# Mutating a minibinder against a Deinococcus DUF3887 protein

The binder covers a stretch of β-strands on its target, a DUF3887 domain-containing protein from Deinococcus, and reaches onto neighbouring helices and a loop. This surface mixes aliphatic and aromatic side chains with polar and charged ones.

Target sequence: MALALALLVASPAAGAQSAAPVPNRPAATPSTRTPAEQTAFTRGHALMAEFLALKVERLWNAFTPDVQAQYGSLAGFTAFRKTGFEQYGKETRVVRERTFTQGGEALYVRSSIYEKFPDQVWAFVMGFTGEKITSFGVLLEDERTDDPVALGD

Starting binder, 71 residues: MKLENLLKSLEFQGFDFTVYDDPDAKEATVEIKLKNGTTQPVELPKEPSEDYDILVIPNGSGIKVFYEPKD

Each effect comes from comparing modelled interfaces, so structures and outcomes alike are computed, not measured. Every trial mutates the reference, meaning the best design so far, and is judged against it.

## Trial 1: L55I and F66L

Problem. Binder L55, in strand 4, rests on target F100 and L139. Binder F66, in strand 5, touches target F100, Q102, E105, L107 and S135. Is the L55I/F66L variant an improvement?

Solution. No, predicted binding is on par, and the reference stands. The pose shifts, with I55 keeping both partners and L66 only target L107. The contacts do not explain why losing the ring is tolerated.

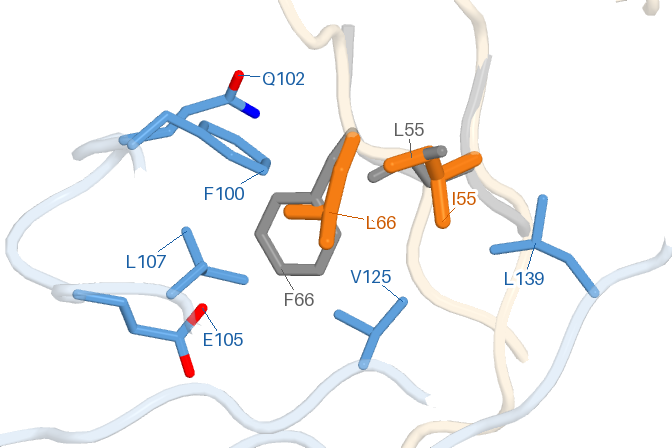
F66L and L55I near target F100, L107 and L139, with the old binder laid onto the new pose, old side chains gray, new ones orange and target residues blue. Only one of the repeated predictions is pictured each time, with dashes for its possible hydrogen bonds; the text counts only contacts that most of the models share.

## Trial 2: V56F and G60A

Problem. Binder V56, in strand 4, grazes target L139, and binder loop residue G60 makes a backbone hydrogen bond to target Q70. In which direction do V56F and G60A push binding?

Solution. Upward, in the prediction, and this variant becomes the reference. F56 still only grazes, while A60 keeps the bond and adds target A69. The pose shifts, bringing binder F15 and K35 against target Q70 in place of binder P58. The added packing may help, but this trial cannot separate the mutations.

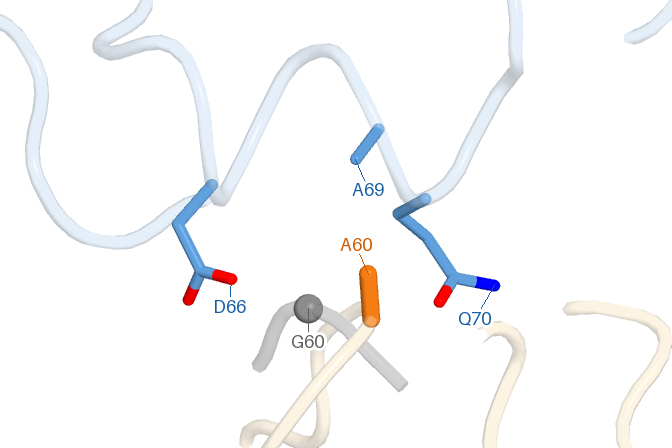
G60A beside target D66, A69 and Q70.

## Trial 3: I57V

Problem. Binder I57, in strand 4, lies against target V125, S135, F136 and G137. Claim: I57V makes a better binder. Agree or disagree?

Solution. Disagree; it is predicted to bind worse and is dropped. Valine, one carbon smaller, no longer reaches target G137, probably leaving this patch less well filled.

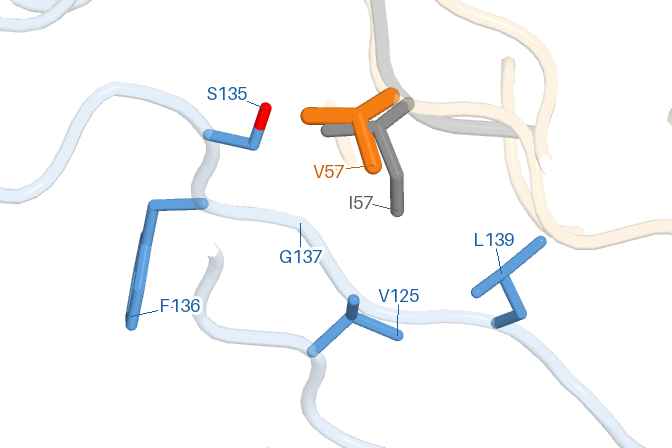
I57V among target V125, S135, F136 and G137.

## Trial 4: F12Y

Problem. Binder F12, in helix 1, nestles among target F80, Y88, W122 and V138. Does F12Y improve on the reference?

Solution. No, modelled binding is level, so F12 stays. Tyrosine keeps those partners and adds target G84, suggesting that either ring suits this aromatic cluster.

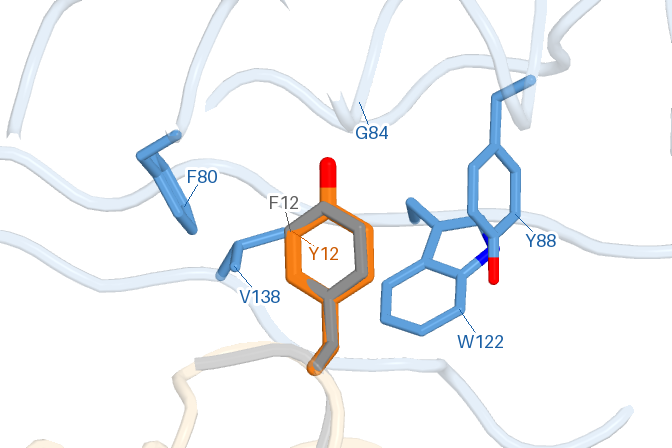
F12Y among target F80, G84, Y88, W122 and V138, with the old binder laid onto the new pose.

## Trial 5: N5Y and A60K

Problem. Binder N5, in helix 1, touches target L140 and hydrogen-bonds to D142. Binder A60 touches target A69 and bonds through its backbone to Q70. Which way do N5Y and A60K push binding?

Solution. Steeply downward, by prediction, and neither is kept. In a shifted pose, Y5 lies against target D142 and E143, bonding to the latter's backbone. K60 retains only target A69. Both original hydrogen bonds vanish, as does one from binder K2 to target D142. These losses may explain the fall, though either mutation could be responsible.

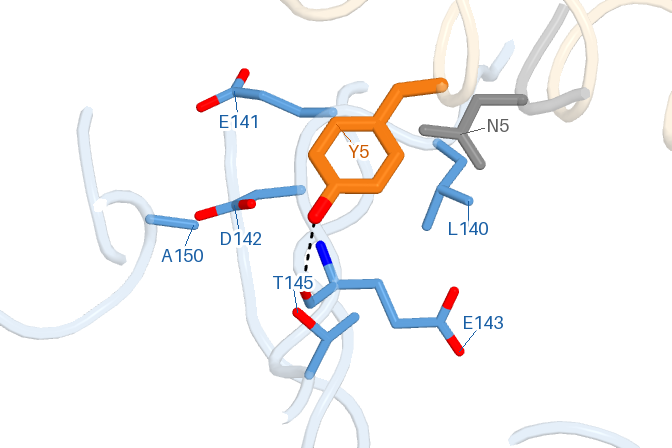
N5Y near target L140, E141, D142 and E143.

## Trial 6: P41S

Problem. Binder P41, in strand 3, has no lasting contact with the target. Claim: P41S beats the reference. Agree or disagree?

Solution. Disagree; predicted binding is about equal, and P41 remains. The pose moves, but serine finds no stable partner either, which probably explains the indifference.

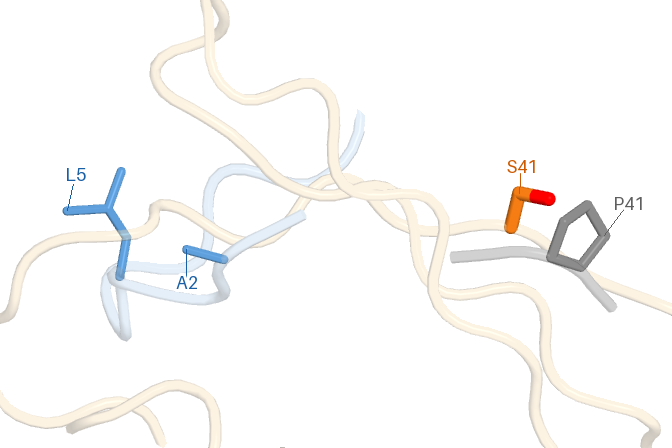
P41S with target A2 and L5.

## Trial 7: K2Y

Problem. Binder loop residue K2 leans on target D142 and makes a backbone hydrogen bond to it. Is K2Y an improvement?

Solution. No, computed binding is comparable, so the reference holds. Y2 has no regular partner, and binder N5 also loses its bond to target D142. New salt bridges may compensate, joining binder K8 to target E143 and binder E68 to target R96.

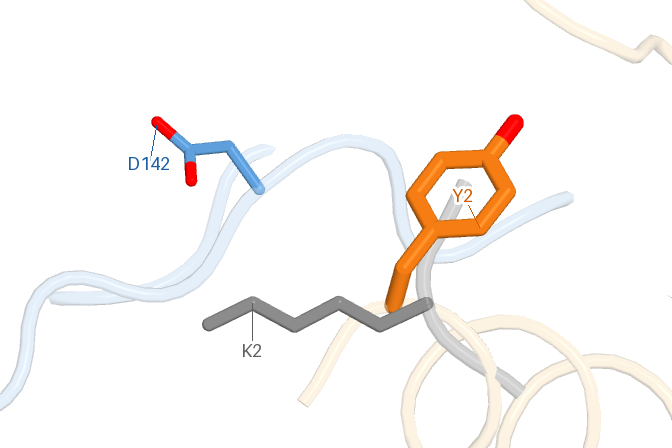
K2Y with target D142.

## Trial 8: L55F

Problem. Binder L55, in strand 4, now meets target F100, V125 and L139. In which direction does L55F move binding?

Solution. Downward, as modelled, so leucine stays. Phenylalanine keeps those partners and adds target V109, so the contacts alone do not explain the decline. Perhaps the larger, rigid ring fits awkwardly.

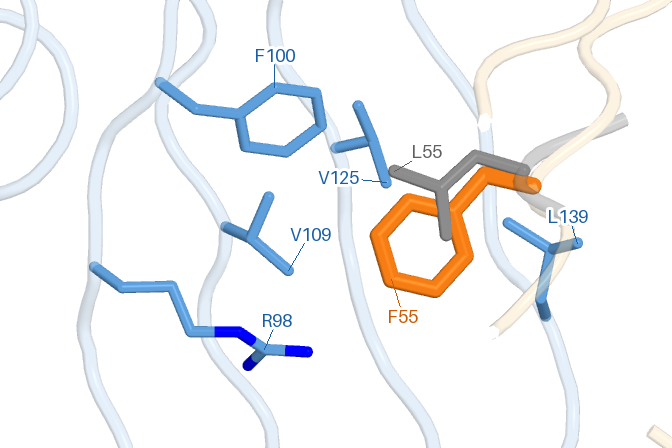
L55F near target F100, V109, V125 and L139.

## Trial 9: F12L

Problem. The ring of binder F12 sits against target F80, Y88, W122 and V138. Claim: F12L binds better than the reference. Agree or disagree?

Solution. Disagree; binding is expected to weaken, and the mutation is discarded. The pose shifts and leucine loses target F80 while keeping the rest. Since tyrosine is tolerated, the cluster seems to favor a ring's size and flat face over hydrophobicity alone.

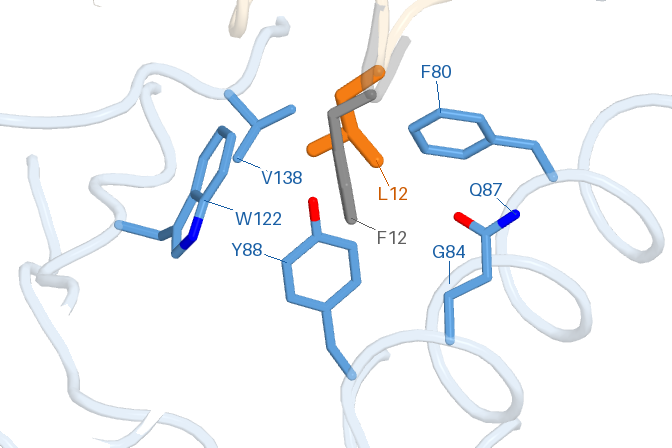
F12L with target F80, Y88, W122 and V138.

## Trial 10: F12D and N59S

Problem. Binder F12 occupies the target's aromatic cluster, while binder loop residue N59 hydrogen-bonds to target D66. Do F12D and N59S together improve on the reference?

Solution. No, they are a predicted step backward and are left behind. D12 only brushes target Y88 and W122, and S59 loses the bond, skimming target D66 and Q70. Binder K2 also releases target D142. A short, charged side chain plausibly suits the cluster poorly, but its share of the loss is unknown.

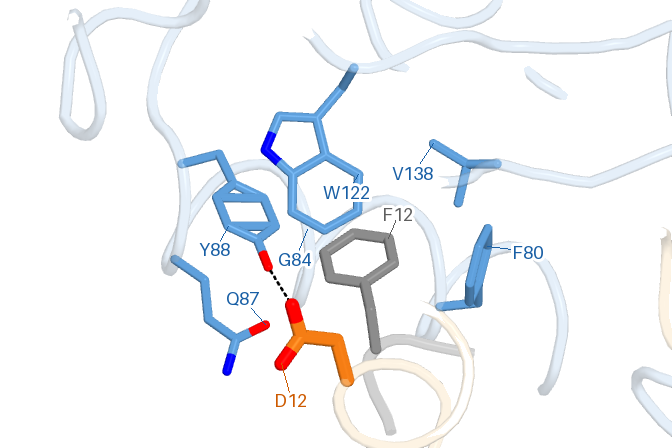
F12D with target F80, Y88, W122 and V138.

## Trial 11: M1W and E43V

Problem. The binder's N-terminal M1 touches target D142, while binder E43, in strand 3, has no consistent partner. Which way do M1W and E43V push binding?

Solution. Downward, in the prediction, leaving the reference unchanged. Neither new residue settles on the target. The pose shifts, and binder K2 and N5 lose their bonds to target D142 as binder K8 pairs with target E143. K2Y loses the same bonds without penalty, so the cause is unclear.

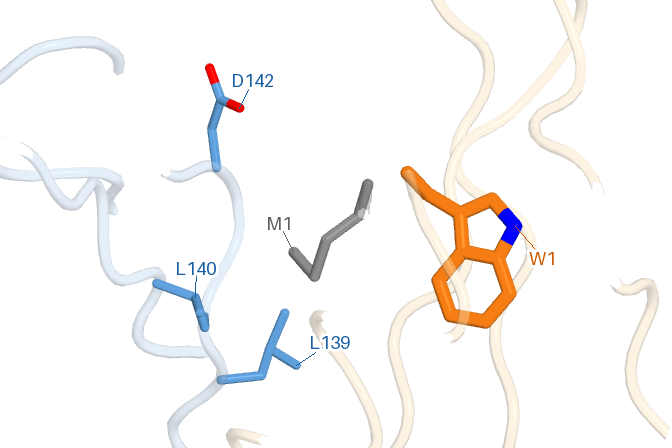
M1W with target L139, L140 and D142.

## Trial 12: M1I

Problem. Binder M1, resting on target D142, now changes alone. Claim: M1I gives a better binder. Agree or disagree?

Solution. Disagree; modelled binding is about the same, and methionine stays. Isoleucine only skims target L139, L140 and D142, suggesting that methionine's contact contributes little.

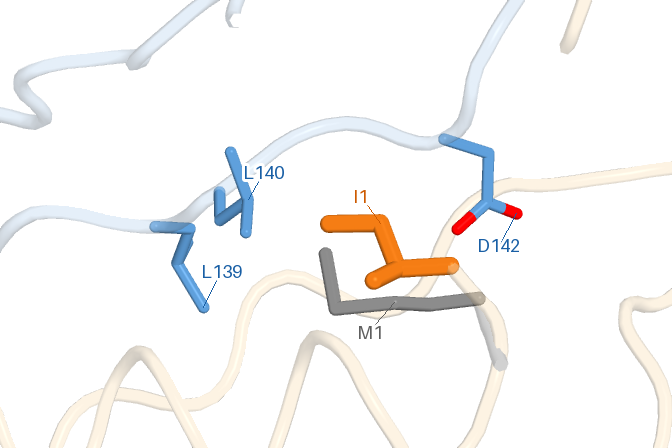
M1I near target L139, L140 and D142.

## Trial 13: K8A

Problem. Binder K8, in helix 1, lies against target L140. Is K8A an improvement over the reference?

Solution. Yes, it is a predicted improvement and becomes the reference. Alanine lightly brushes target W122 and L140, while binder M1 and L55 lose target D142 and V125, respectively. The contacts offer no clear reason, though removing a flexible, charged chain beside hydrophobic residues may help.

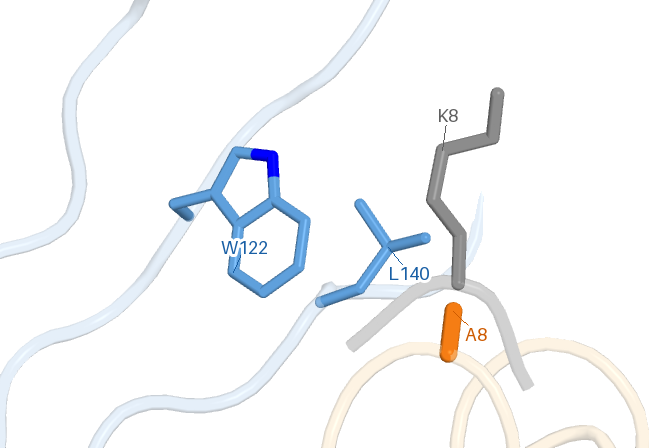
K8A beside target W122 and L140.

## Trial 14: F56V

Problem. Binder F56, in strand 4, makes only glancing contact with target L139. In which direction does F56V, restoring the starting residue, push binding?

Solution. Upward, as computed, and the variant becomes the reference. Valine's contact is also glancing, but neighbouring binder L55 regains target V125. A β-branched residue may seat the strand better. In hindsight, G60A probably drives the gain in trial 2, although the background now differs.

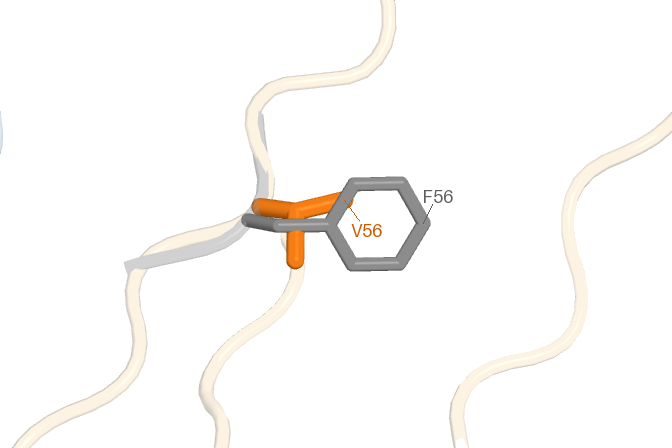
F56V, with no target residue close enough to draw.

## Trial 15: S9K

Problem. Binder S9, in helix 1, touches target L139 and hydrogen-bonds to the backbone of target L140. Claim: S9K improves binding. Agree or disagree?

Solution. Disagree; predicted binding is far worse, so serine stays. Lysine instead lies on target L140 and bonds to the backbone of E141. The pose shifts, and binder M1 and K2 lose target L139 and D142, respectively. The long chain probably cannot fit where serine tucks in.

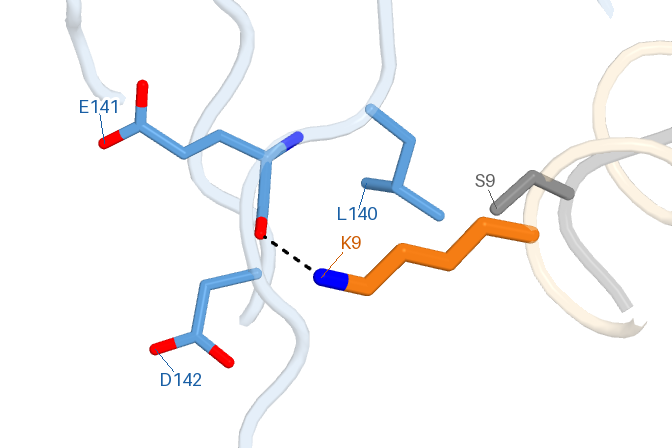
S9K near target L140, E141 and D142, with the old binder laid onto the new pose.

## Trial 16: E68V

Problem. Binder E68, in strand 5, rests on target R98 and F100 and forms a salt bridge with R98. Is E68V an improvement?

Solution. No, it is a large predicted step backward and is not kept. Valine touches target F100 and L139 but cannot pair with arginine. Binder L55 also loses target F100, and binder D53 approaches the like-charged target E141. The missing salt bridge is the likeliest cause.

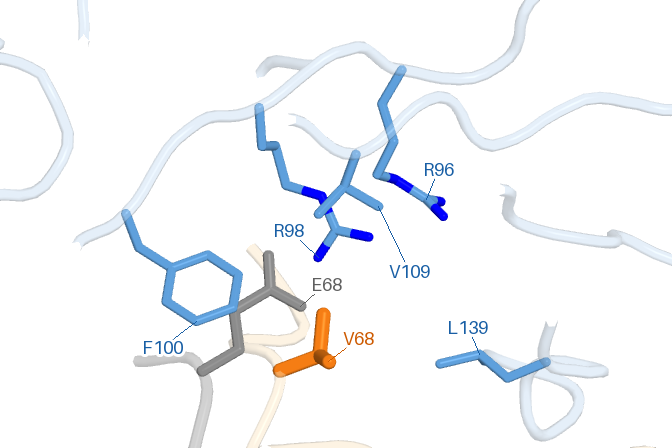
E68V near target R98, F100 and L139.

## What this target wants

The best design is the reference from trial 14. It differs from the start by K8A and G60A and is predicted to bind far better, with a confidently modelled interface.

Final sequence: MKLENLLASLEFQGFDFTVYDDPDAKEATVEIKLKNGTTQPVELPKEPSEDYDILVIPNASGIKVFYEPKD

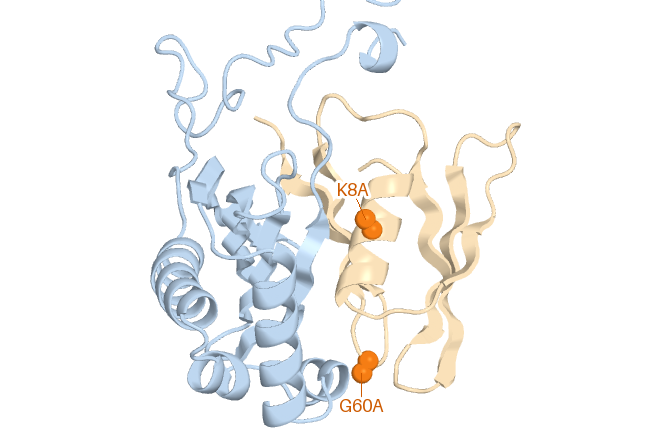
The final complex, with the target pale blue, the binder pale orange and the side chains changed by K8A and G60A as orange spheres.

In binder helix 1, the predictions favor an aromatic ring at position 12 for target F80, Y88 and W122, serine at 9 for the backbone of target L140, and alanine over lysine at 8.

Along the binder's strands, they favor leucine at 55 and isoleucine at 57 against target V125 and L139, valine at 56, and glutamate at 68 opposite target R98. Alanine probably suits binder loop position 60, beside target A69. The best design also retains hydrogen bonds from binder K2 and N5 to target D142, and an untested salt bridge from binder K64 to target E105.

The predictions argue most strongly against lysine at binder position 9, losing the acid at 68, and combining N5Y with A60K. They also disfavor removing the ring at 12, shortening 57, placing phenylalanine at 55 or 56, and pairing M1W with E43V.